The target is Golgin subfamily A member 7/ERF4 domain-containing protein from Nematocida.

Target sequence: MSIVYIPALTRNSLTTFEETLPSPLYARVSENEWKEIIICLNQYLFKRRDKLLFKVLAPVLIGNILRSITNAYVDKQVQKYLAKKNLILSHRGIHIHHPKDRQYSGIDVSIYSSVSSPINIQ

Starting minibinder sequence: SRAFLEAVKANFGKANKREFRATIEAMRDFSDLMYDDFSEDARREIASILGRAEGLVDDYYERGLGTRDEFVDAFSRLFVRFVELFKEVL

A model of the two together, with the target as the first chain:
């Protein structure tokens, strides 16, 4: 089993996960399938961004409450999305870990190696 | 809980009109974000809470009705109920 890391990078004040298909995944998922997944995750990351409205309200406690609710909801939606995708991707030896595990600084992707020695020897 | 309501009241007690209206806008944005996950009954209650919150702000600030303490208490109770509805979804 190996792990590939997908970083989140900031360009022009916008933080996104990198869309480039990492080389360890070339034989397991197409570039288009991968980009669609990362685009969806980037939409959730954008929904989680700290809005000006939260900053204006934060000193009153109320903004912190509303920010916490937003984060919990987005984290739940990402969990549902990844559960669905991981069911499909597990047949290709891929498991995408939740971005919250790294506070959305990046995504860990596990790649399972299984070797059927009797079949592959020949 | 009463501790949570009292903390919310203390915070809203210091708020101005712009902050009350910004709070309603944020609550509306949250309800829109989670719209598909709410039941029809919850959606109706959210609409009622938002409408009543707007009415409280209008009555107090535009019509000069009621005391500050009555306004802050009523608005805070609506906000607490709003937060409780999201616990049912989460």

All structures and binding outcomes here are computed predictions, not measurements.

## Trial 1: position 30

Changing F to I at position 30, in binder helix 2, gives a better predicted binder than the start. The phenylalanine lies against target F54, L66 and T70, while isoleucine keeps F54 and L66 and lets go of T70. A smaller, branched side chain probably fits this hydrophobic patch more comfortably than a rigid ring. This design becomes the incumbent, on which further substitutions are made.

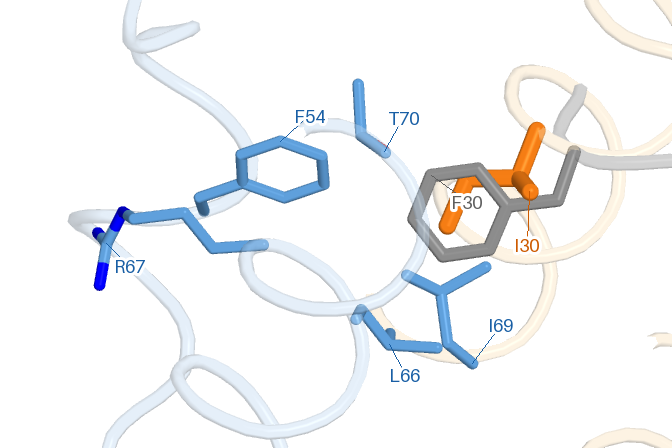
F to I at position 30 beside target F54, L66 and T70, with the old side chain gray, the new one orange and target residues blue. Dashes in these pictures mark polar contacts in a single prediction; some don't hold up in repeat predictions, and the text doesn't count them.

## Trial 2: positions 30 and 79

Reverting I to F at position 30 while changing F to N at position 79 is predicted to be very harmful. In the incumbent, binder F79 on helix 4 covers target I62, I65 and L66, a nonpolar surface ill suited to a short amide. The variant cannot be placed reliably on the target, so its contacts are unknown. The start has a defined interface despite F30, which suggests that losing F79 matters considerably.

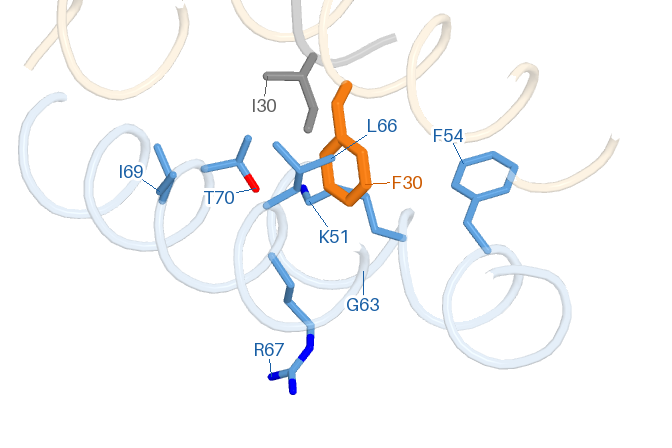
I to F at position 30, with target F54, L66 and T70.

## Trial 3: positions 11 and 79

With N to F at position 11 and F to Q at position 79, the design is a poorer predicted binder. Binder F11, in helix 1, keeps target L61 but trades P59 and I62 for V60. Binder Q79 holds target I62 and loses I65 and L66, and helix 2 gives up contacts with target L53 and F54. Thinner hydrophobic coverage is a likely cause, though neither substitution is tested alone.

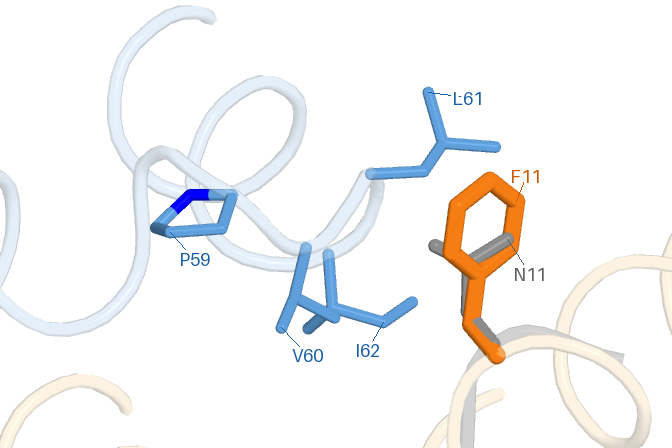
N to F at position 11, near target P59, V60, L61 and I62.

## Trial 4: positions 23 and 79

T to M at position 23 together with F to V at position 79 is predicted to be harmful. Methionine on helix 2 settles against target L57, I62 and L66, which threonine only grazes, but valine keeps just target I62. Smaller contacts shift too, with binder A26 and I30 leaving target F54. Since valine is nonpolar, position 79 may need reach as well as hydrophobicity.

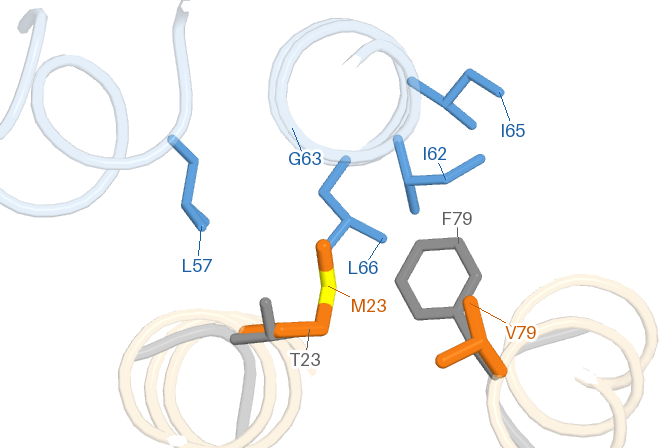
T to M at position 23 and F to V at position 79, with target L57, I62, I65 and L66.

## Trial 5: positions 29 and 89

D to Y at position 29 and V to I at position 89 leave predicted binding about the same. Where aspartate hardly reaches the target, tyrosine hydrogen bonds to target K51 and rests on F54. Binder I89 adds contact with target Y73 and retains the backbone hydrogen bond to K76. These additions bring no evident benefit, and neither substitution is kept.

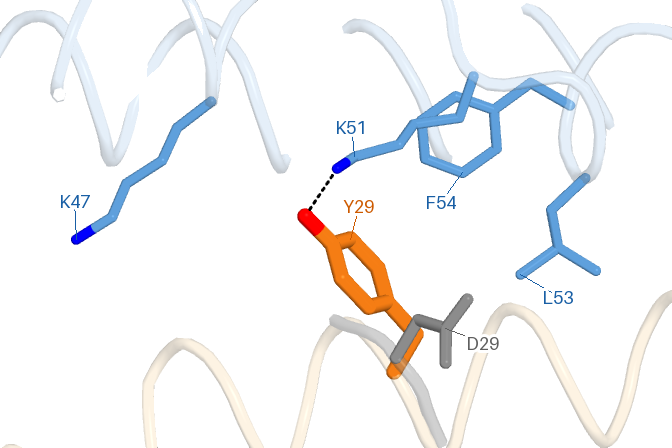
D to Y at position 29, beside target K51, L53 and F54.

## Trial 6: position 37

On its own, D to I at position 37 is predicted to be harmless. Isoleucine on helix 2 still leans on target Y73 but cannot reproduce aspartate's hydrogen bond to it. Binder V89 also loses its backbone bond to target K76, and binder L90 leaves target A72. Those hydrogen bonds appear dispensable here, but with nothing gained the incumbent stays.

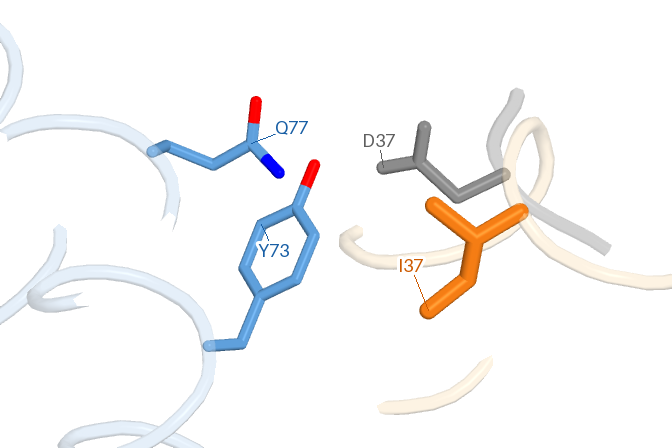
D to I at position 37, with target Y73 and Q77.

## Trial 7: positions 12 and 30

Pairing F to R at position 12 with I to L at position 30 makes little difference to predicted binding. Binder F12 sits against target I62, which arginine only brushes. Leucine moves the contacts of position 30 from target F54 and L66 to I69 and T70. The contacts do not explain why losing the F12 packing is tolerated. The incumbent is unchanged.

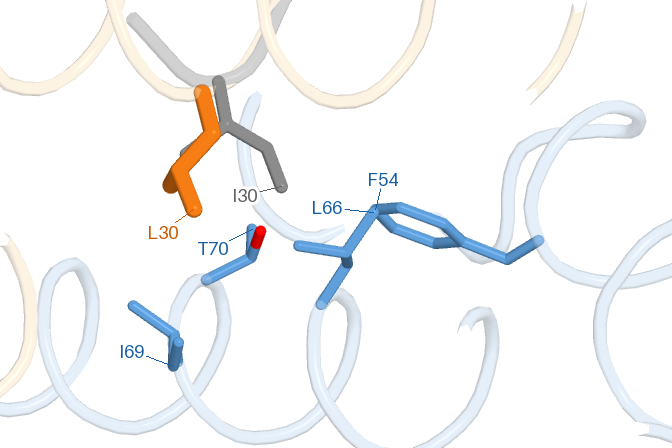
I to L at position 30, among target F54, L66, I69 and T70.

## Trial 8: positions 4 and 34

A poorer predicted binder results from F to Y at position 4 and M to Q at position 34. Binder Y4 still meets target I65 and binder Q34 still meets target Y73, while the V89 backbone bond to target K76 disappears. That bond is lost harmlessly in trial 6, so a likelier cost is placing a hydroxyl, an amide or both against largely nonpolar side chains.

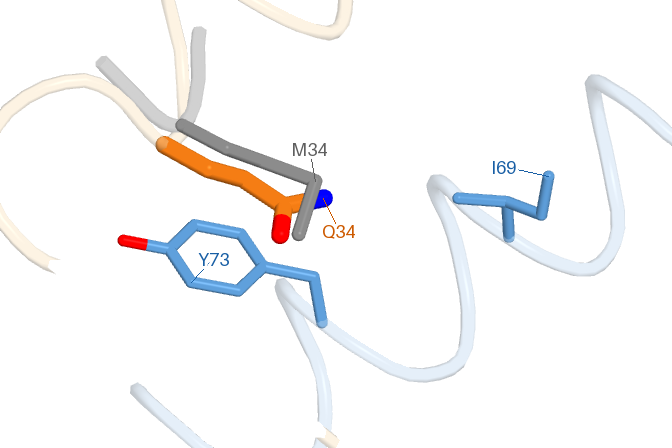
M to Q at position 34, next to target I69 and Y73.

## Trial 9: position 26

A to I at position 26 is predicted to be neutral. The larger helix 2 side chain keeps alanine's contacts with target L53 and F54 and extends to L66, but binder I30 loses target F54. These binder positions lie a helical turn apart and may share the same space, so that one gains as the other yields. Alanine stays in the incumbent.

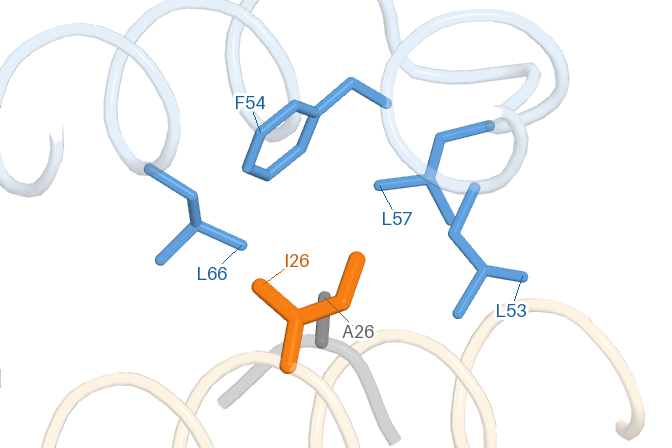
A to I at position 26, facing target L53, F54 and L66.

## Trial 10: positions 25 and 29

Predicted binding holds steady with E to I at position 25 and D to E at position 29. Binder position 25 touches target L53 with either side chain, and the longer E29 forms a salt bridge with target K51, which aspartate scarcely reaches. Competition from water may offset the value of that charge pair. Neither substitution carries forward.

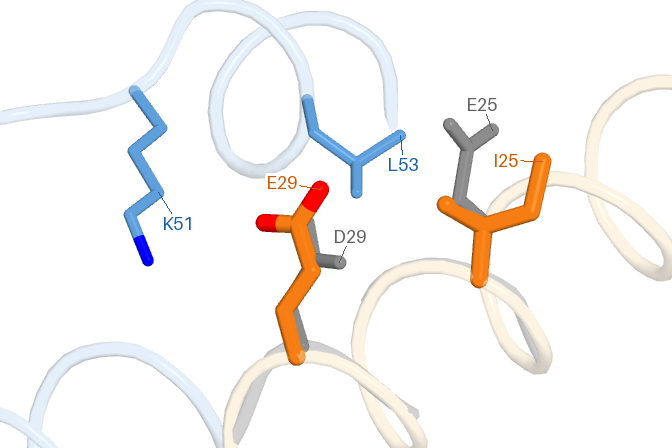
D to E at position 29 and E to I at position 25, with target K51 and L53.

## Trial 11: positions 22 and 25

Combining A to F at position 22 with E to I at position 25 yields a comparable predicted binder. Binder A22 only skims target L53 and L57, whereas the ring lies on L53 and V56. Binder I25 again preserves the contact with target L53. Extra hydrophobic bulk around this residue seems to offer little, and the incumbent stands.

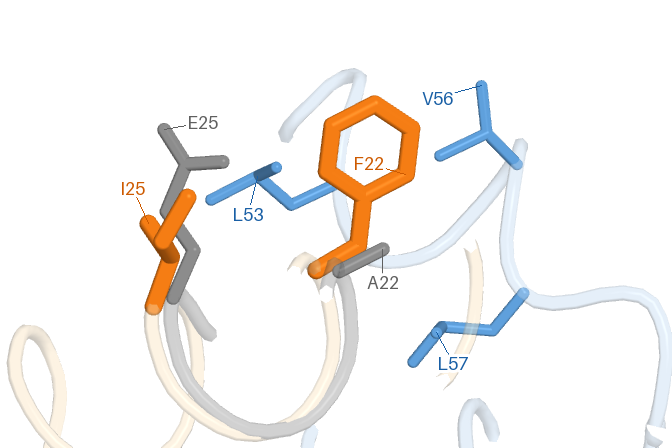
A to F at position 22 and E to I at position 25, near target L53, V56 and L57.

## Trial 12: positions 15 and 23

A to L at position 15 and T to L at position 23 are together predicted to be harmless. Both firm up marginal contacts: L15, in a binder loop, meets target P59, and binder L23 meets target L57. Binder M34 also picks up target I69. More packing against the target's loop brings no apparent reward, and the pair is not retained.

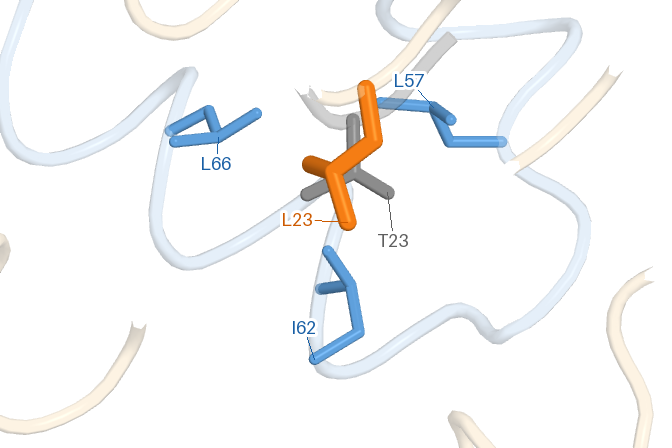
T to L at position 23, with target L57, I62 and L66.

## Trial 13: positions 12 and 22

After F to M at position 12 and A to L at position 22, predicted binding is essentially unchanged. Methionine takes over the ring's contact with target I62, and leucine closes on target L53. Meanwhile binder N11 leaves target I62 and binder A26 leaves target F54. Gains and losses may cancel, and the incumbent remains.

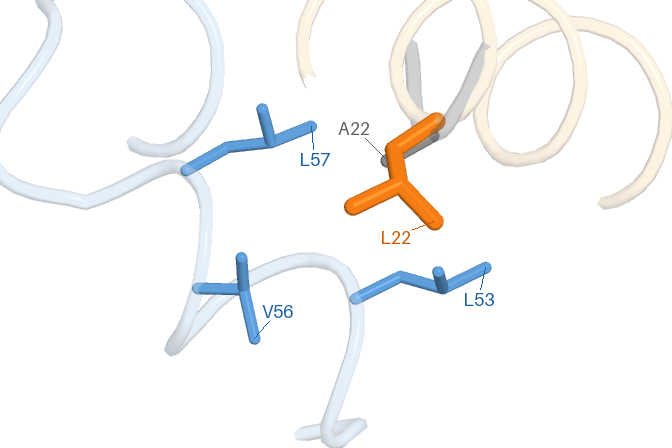
A to L at position 22, beside target L53, V56 and L57.

## Trial 14: positions 26 and 30

The variant with A to L at position 26 and I to Y at position 30 is a poorer predicted binder. Leucine keeps target F54 but loses L53, while tyrosine keeps target L66 and exchanges F54 for T70. Binder L33 also comes away from target Y73. Enlarging both neighbors may crowd helix 2 against the target, consistent with the preference for isoleucine over a ring in trial 1.

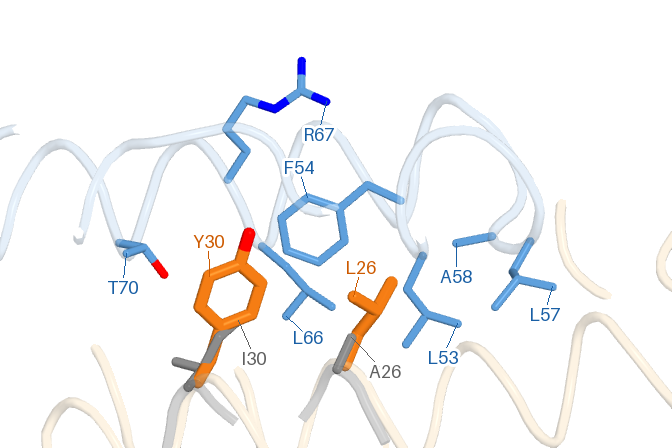
I to Y at position 30 and A to L at position 26, among target L53, F54, L66 and T70.

## Trial 15: positions 30 and 37

I to V at position 30 plus D to T at position 37 is predicted to be neutral. Valine retains target F54 and L66 and adds I69, while threonine loses the hydrogen bond to target Y73 and most of the contact. This supports the idea that position 30 accepts several aliphatic side chains and that the bond at position 37 is optional. The incumbent keeps I30 and D37.

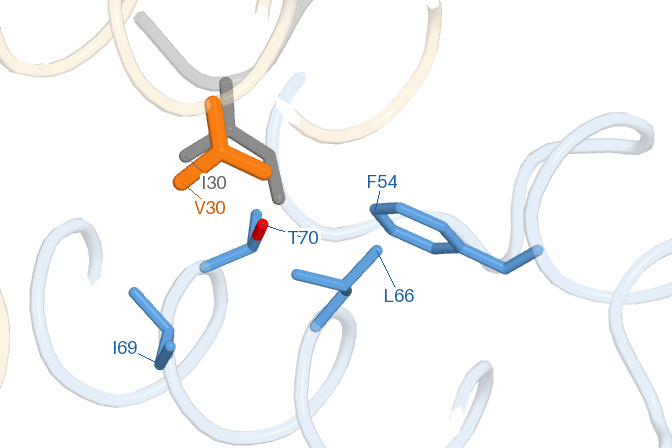
I to V at position 30, with target F54, L66 and I69.

## Trial 16: positions 29 and 86

D to N at position 29 with F to A at position 86 is predicted to be helpful. Binder N29 drops a negative charge and a faint contact with target K51, remaining just within reach of L53. Alanine still meets target I69 despite the missing ring, and binder I30 loses target F54. Less bulk might let helix 4 sit more easily, but the contacts neither explain the gain nor assign it to one substitution. Both join I30 in the new incumbent.

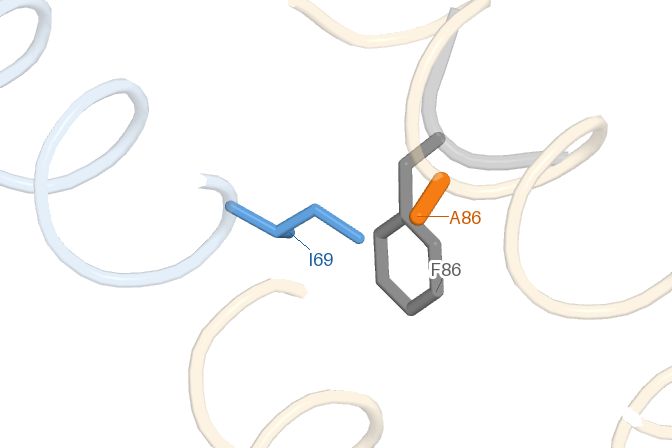
F to A at position 86, opposite target I69.

## Trial 17: positions 26 and 82

Making A to G at position 26 and F to W at position 82 produces a better predicted binder. Binder F82 only grazes target L66, whereas the broader tryptophan spans L66 and I69. Glycine gives up alanine's packing on target L53 and F54, and binder V83 loses target I65. Fuller coverage by tryptophan is a plausible source of the gain, though glycine could also help by making room. Both substitutions are kept.

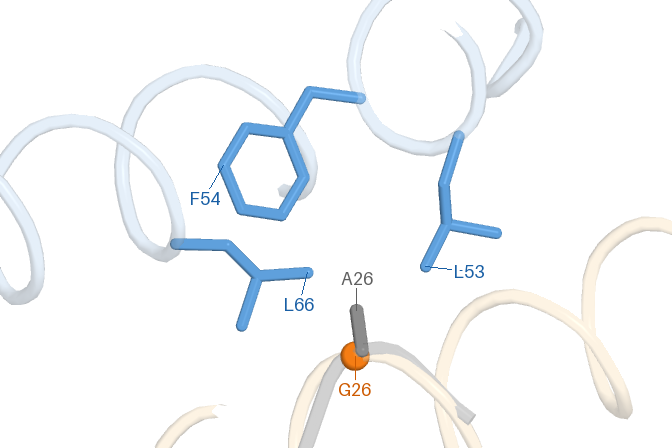
A to G at position 26, near target L53, F54 and L66.

## The resulting design

The trial 17 design is the best overall and a far better predicted binder than the start. It carries A to G at position 26, D to N at position 29, F to I at position 30, F to W at position 82 and F to A at position 86.

Final sequence: SRAFLEAVKANFGKANKREFRATIEGMRNISDLMYDDFSEDARREIASILGRAEGLVDDYYERGLGTRDEFVDAFSRLFVRWVELAKEVL

Its interface is modelled with confidence. Binder helix 1 meets target L61, I62 and I65, helix 2 runs from the target loop at L57 past F54 to Y73, and helix 4 follows the target helix from I62 to K76.

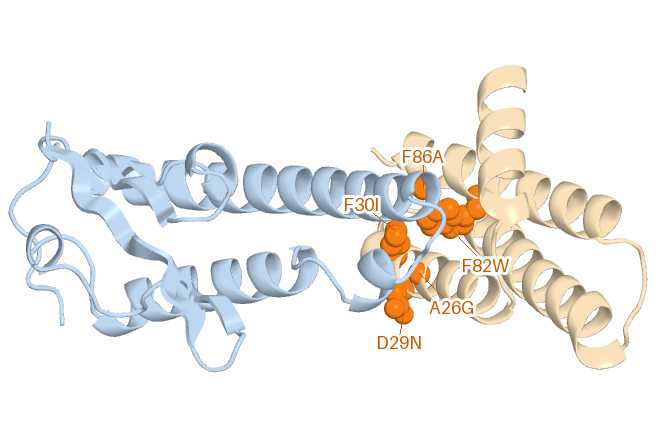
The whole final complex, with the target pale blue, the binder pale orange and the side chains that differ from the start as orange spheres.

## What this target wants

The predictions favor well-fitted nonpolar coverage of target I62, I65, L66 and I69. Phenylalanine at binder position 79 appears central: every variant with N, Q or V there fares worse, although each carries a second substitution. Position 30 suits an aliphatic side chain against target F54 and L66, with isoleucine preferred to phenylalanine and leucine or valine tolerated in the pairs tried. Binder W82 with G26, and A86 with N29, are favored as pairs, with their individual contributions unresolved.

Around this core, the predictions support keeping binder F4 and M34 nonpolar against target I65 and Y73. Positions 12 and 37 are more permissive, while added bulk at 15, 22 or 89 and new polar bonds from 29 to target K51 bring no clear advantage. The choices to avoid are a small or polar residue at 79, an aromatic ring at 30, and polar substitutions at 4 and 34 together.